A two-helix minibinder against a PadR family transcriptional regulator

The starting design is a 63-residue minibinder that lays two helices across a largely helical surface of its target, a PadR family transcriptional regulator. All structures and binding outcomes here come from computation, not experiment.

Target sequence: MGKQATEMLKGALEGIVLGILSDRAAYGYEITAWLRDQGFADIAEGTIYALLLRIEQRGYVDVVKEPSEKGPPRKVYTLNSAGARTLDEFWGNWSFLAERIEQLRTRVDAPPTDTIRTPTPRIEGEHS

Starting binder: SLADIVIASLTAAAKEFEAYLREKRAARGEDSDDEEEELEIINKGYDKMQESFAKYFFDLLNS

The binder's first helix runs from target Trp94 past the loop bearing Phe40 to Thr47. The second returns over target Arg54, Leu13 and Leu9 to Ile101. Each mutant is compared with its parent, the best design so far.

The first mutant combines L10G, F17N and F53M. Binder Leu10 rests on target Leu13 and Phe40, Phe17 on target Thr47, and Phe53 on target Leu9 and Ala12. Computed binding falls sharply, and no reliable complex emerges. Removing so much nonpolar surface probably undermines the interface.

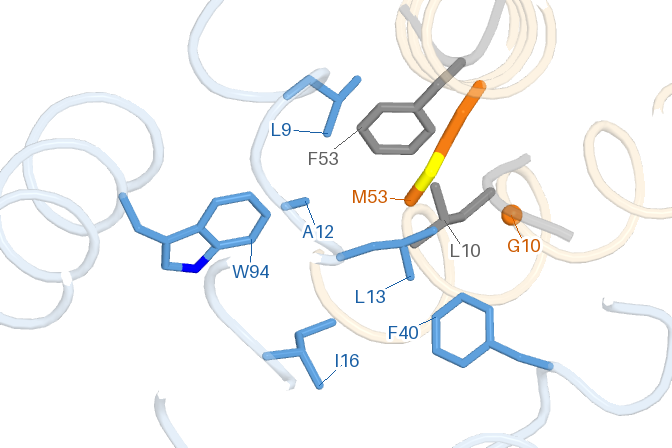
F53M and L10G, old side chains gray and new orange, with target Leu9, Ala12, Leu13 and Phe40 in blue. These views use one predicted model apiece and draw its polar contacts as dashes; a bond that most other predictions lack is treated as absent in the text.

Next come T11S, E18D and A54V. Thr11 grazes the target loop, Glu18 meets target Ala44, and Ala54 touches target Thr6. The predicted effect is positive, and all three are kept. Asp18 adds a hydrogen bond to target Thr47, while Val54 also reaches target Leu9. Either could account for the gain.

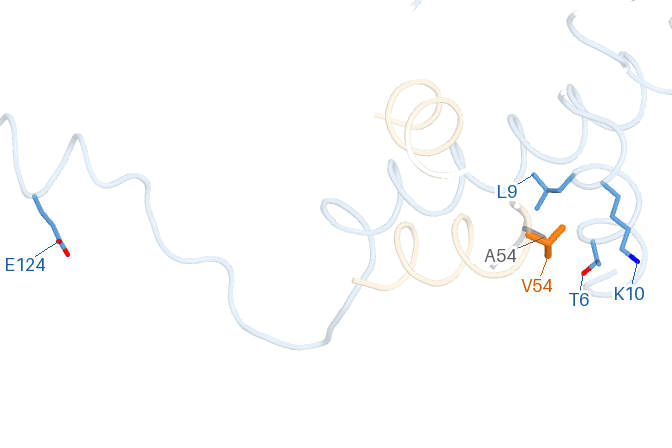
A54V beside target Thr6, Leu9 and Lys10.

A14L alone enlarges a first-helix residue lying against target Ile43. Computed binding goes up, making this the parent. Leu14 also reaches target Leu13 and Phe40, apparently filling hydrophobic space that a methyl group leaves empty.

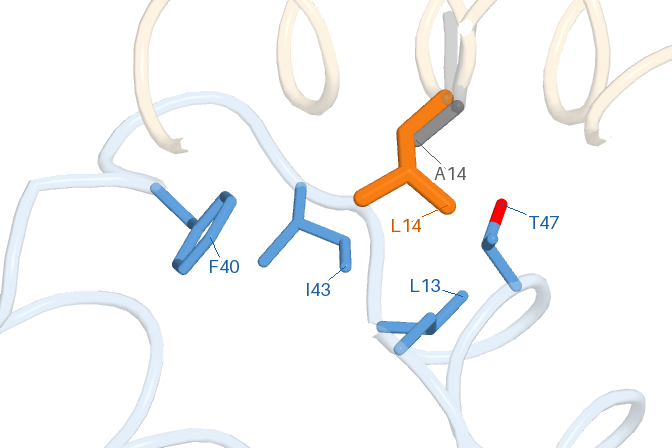
A14L among target Leu13, Phe40 and Ile43.

L10D, L14F and R25T replace both leucines facing target Leu13 and Phe40, plus an arginine hydrogen-bonded to the backbone of target Gly46. The predicted effect is strongly negative. No dependable binding pose is found, plausibly in part because burying a carboxylate among nonpolar groups is costly.

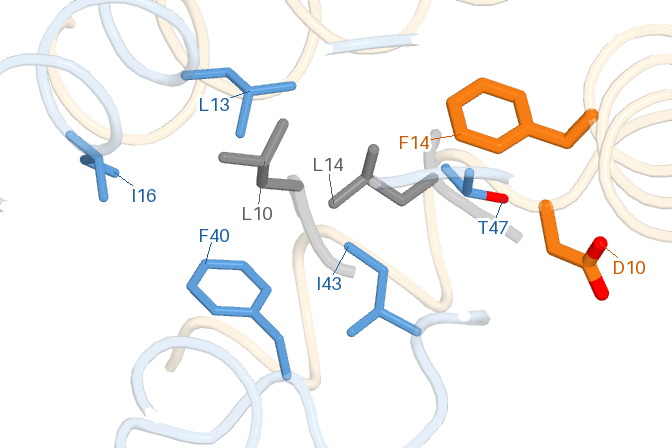
L14F and L10D, laid onto the parent's pose, near target Leu13, Phe40 and Ile43.

F17W, R25F and L39M alter the binder's contacts with target Thr47, Gly46, and Leu53 and Gln57, respectively. Computed binding rises, and all three carry forward. Trp17 spans target Thr47, Ala50 and Leu51, Met39 adds target Arg54, and Phe25 finds no lasting partner. Broader packing seems to outweigh the lost hydrogen bond.

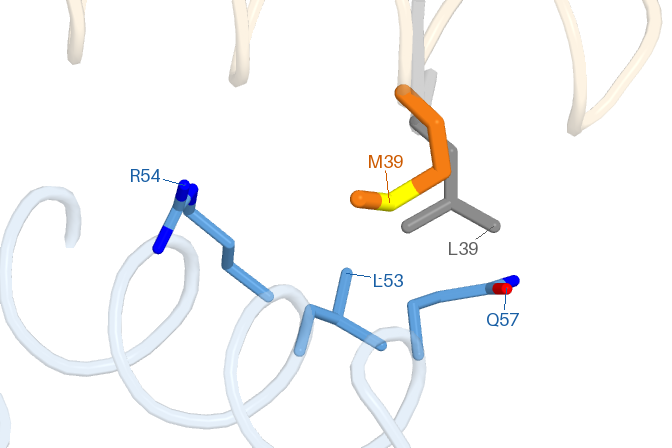
L39M against target Leu53, Arg54 and Gln57.

In K15R, Y46Q and F53Q, the outgoing lysine pairs with target Asp42, the tyrosine leans on target Arg54, and the phenylalanine covers target Leu9 and Ala12. Computed binding drops steeply. The salt bridge survives and both glutamines form hydrogen bonds, which appear to be poor compensation for aromatic packing.

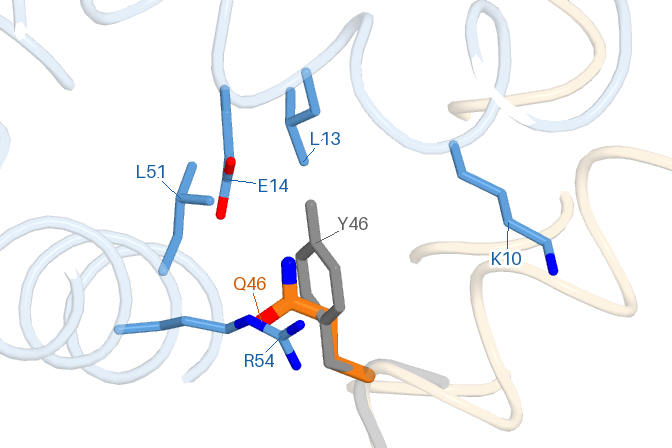
Y46Q near target Glu14, Leu51 and Arg54.

L14H, I42W and F53Y change residues that now touch target Phe40, Ala50, and Leu9 and Ala12, respectively. A large negative effect is predicted, with no trustworthy pose to inspect. A polar imidazole in a greasy site, or crowding by tryptophan, may be responsible.

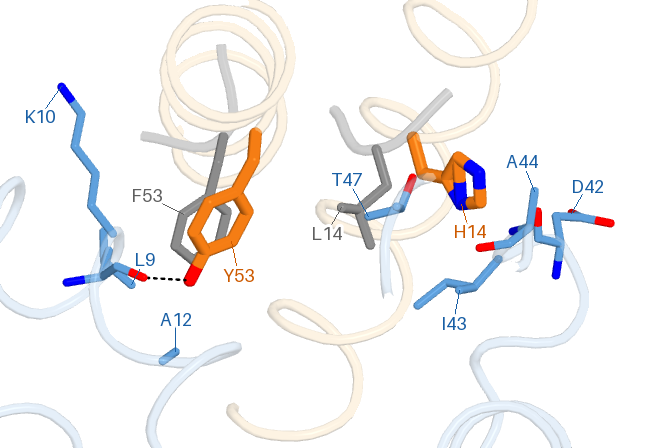
L14H and F53Y with target Leu9, Ala12, Ile43 and Thr47.

Y46W, M49Y and F57L all lie on the second helix. Tyr46 contacts target Arg54, Met49 brushes target Leu13, and Phe57 bridges target Leu9 and Ile101. Computed binding goes far down. Although both new rings find packing partners, Leu57 misses target Ile101 and binder Leu10 loses target Leu13. The added bulk may disturb the existing fit.

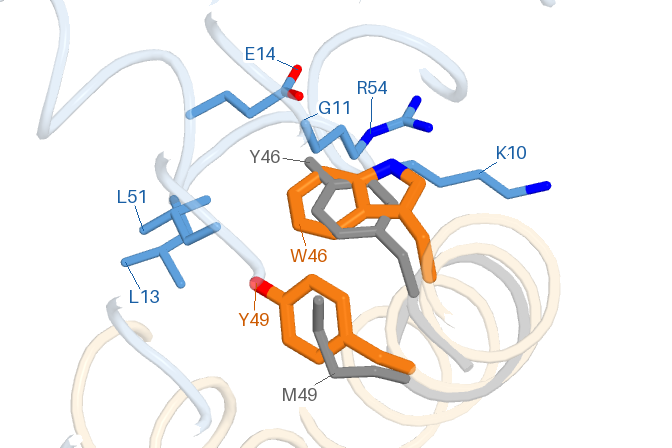
Y46W and M49Y beside target Leu13, Glu14, Leu51 and Arg54.

S11T, W17F and E51D replace the indole on target Thr47, Ala50 and Leu51, along with residues skimming the target loop and target Lys10. Here the predicted effect is negative. Asp51 gains a salt bridge to target Lys10, but the bridge to target Asp42 disappears and Phe17 falls short of target Leu51. The smaller ring is a likely cause.

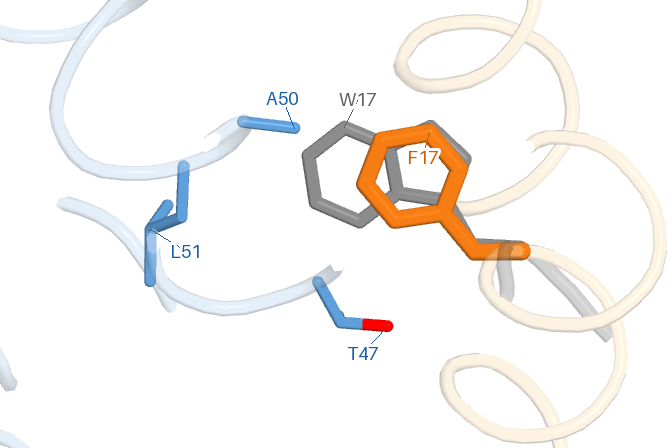
W17F over target Thr47, Ala50 and Leu51.

F57D by itself exchanges the ring between target Leu9 and Ile101 for a carboxylate. Computed binding plunges. Asp57 holds no stable contact, and binder Phe53 and Leu61 lose some packing too. This isolates position 57 as important, presumably because it covers a hydrophobic patch that a short, charged group cannot.

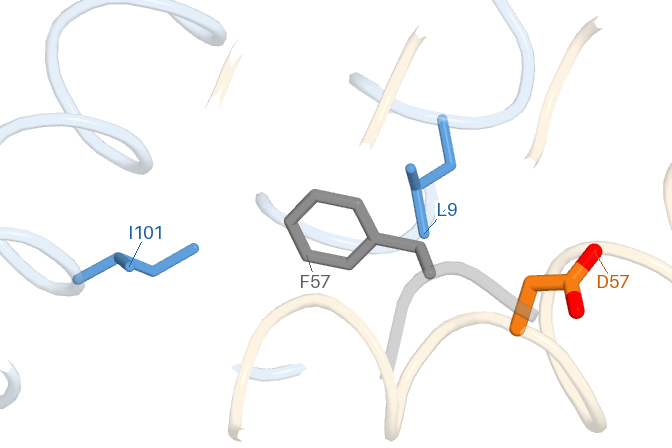
F57D between target Leu9 and Ile101.

The next mutant carries L2V, S11L and Q50E. Leu2 sits on target Trp94, Ala98 and Ile101, Ser11 skirts the target loop, and Gln50 hydrogen-bonds to the backbone of target Lys10. Computed binding goes down. Leu11 settles against target Phe40, but Val2 loses target Ala98 and Glu50 lacks the backbone bond. Either loss could matter.

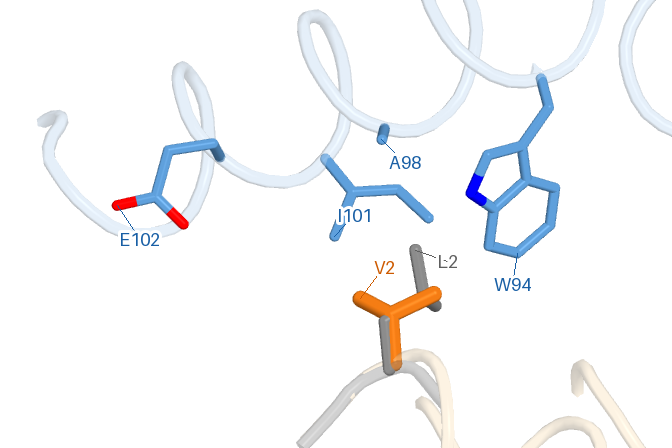
L2V near target Trp94, Ala98 and Ile101.

I7V, L10W and N43D involve an isoleucine on target Gly39 and Phe40, a leucine on target Leu13 and Phe40, and an asparagine hydrogen-bonded to target Arg54. The predicted effect is heavily negative. Those partners remain, with Asp43 now forming a salt bridge, so the contacts explain little. Trp10 takes over target Ala12 from binder Phe53, perhaps a sign of crowding.

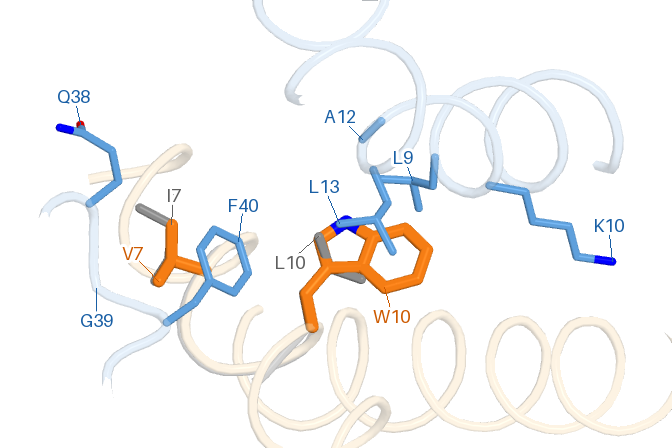
L10W and I7V with target Ala12, Leu13, Gly39 and Phe40.

V6S, L14V and L21F fall along the first helix, where Val6 meets target Trp94, Leu14 meets target Phe40, and Leu21 lightly touches the target around Ala50. Computed binding declines greatly. Phe21 lies against target Ala50, but Ser6 hardly reaches the tryptophan and Val14 trades target Phe40 for Ile43. Thinner cover of the target's aromatic rings is the probable cost.

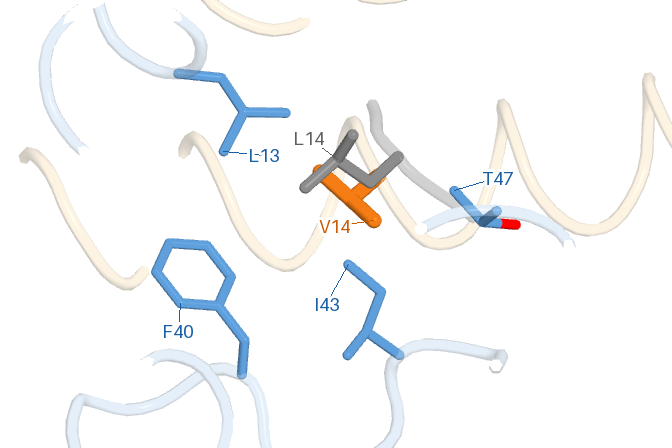
L14V among target Leu13, Phe40 and Ile43.

S11T and E51D, at the fringes of the target loop and target Lys10, return with R28M, whose arginine has no regular target partner. Computed binding is essentially unchanged, and the parent stays. Met28 makes no lasting contact, and the salt bridge to target Lys10 again appears as that to Asp42 vanishes. This points to W17F as the source of the earlier decline.

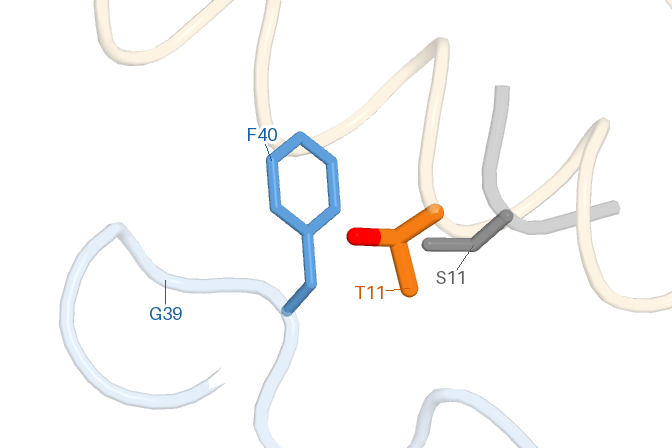
S11T beside target Gly39 and Phe40.

Q50D shortens and charges the side chain bonded to the backbone of target Lys10. The predicted effect is neutral, so it is not kept. Asp50 still touches that lysine and bonds to the backbone of target Gly11 instead, suggesting an adaptable polar site.

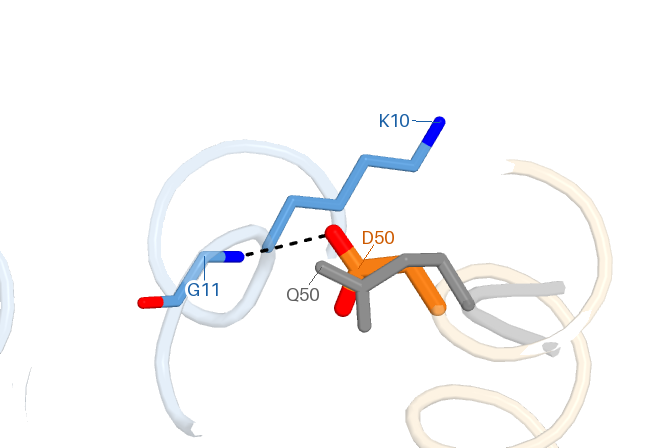
Q50D next to target Lys10 and Gly11.

Q50S, F53Y and L61F change the same glutamine, the ring on target Leu9 and Ala12, and a leucine on target Ile101 and Arg105. Computed binding holds about level, leaving the parent in place. Ser50 gives up its backbone bond and Tyr53 loses target Ala12. New hydrogen bonds, from Tyr53 to the backbone of target Leu9 and from the Phe61 backbone to target Arg105, may compensate.

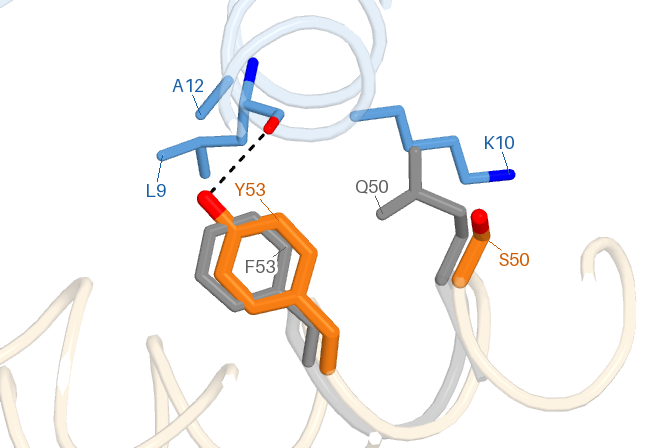
F53Y and Q50S with target Leu9, Lys10 and Ala12.

The best design overall carries T11S, A14L, F17W, E18D, R25F, L39M and A54V. Its interface is modelled with confidence, and its computed binding is far above that of the starting design.

Final binder: SLADIVIASLSAALKEWDAYLREKFAARGEDSDDEEEEMEIINKGYDKMQESFVKYFFDLLNS

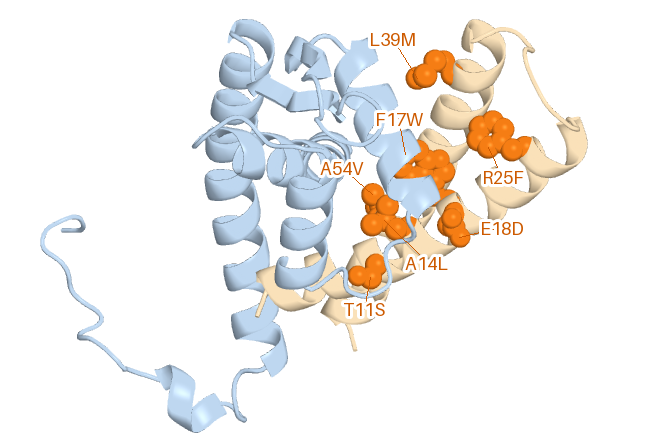
The final complex, target pale blue and binder pale orange, with side chains that differ from the start as orange spheres.

The predictions favor well-fitted hydrophobic side chains along both binder helices. The clearest cases are leucine at 14 against target Phe40 and phenylalanine at 57 across target Leu9 and Ile101, followed by tryptophan at 17 reaching target Leu51. Combined replacements suggest, less firmly, keeping binder Leu2, Val6, Leu10, Tyr46 and an aromatic ring at 53. Binder Asp18, Met39 and Val54 accompany gains without being tested alone.

The predictions tolerate several polar residues at binder position 50 and conservative changes at 11 and 51. They disfavor charge at 57 and, judging from combined replacements, polar groups or excess bulk at 10 and 14. New hydrogen bonds and salt bridges are not expected to make up for disrupting this central nonpolar packing.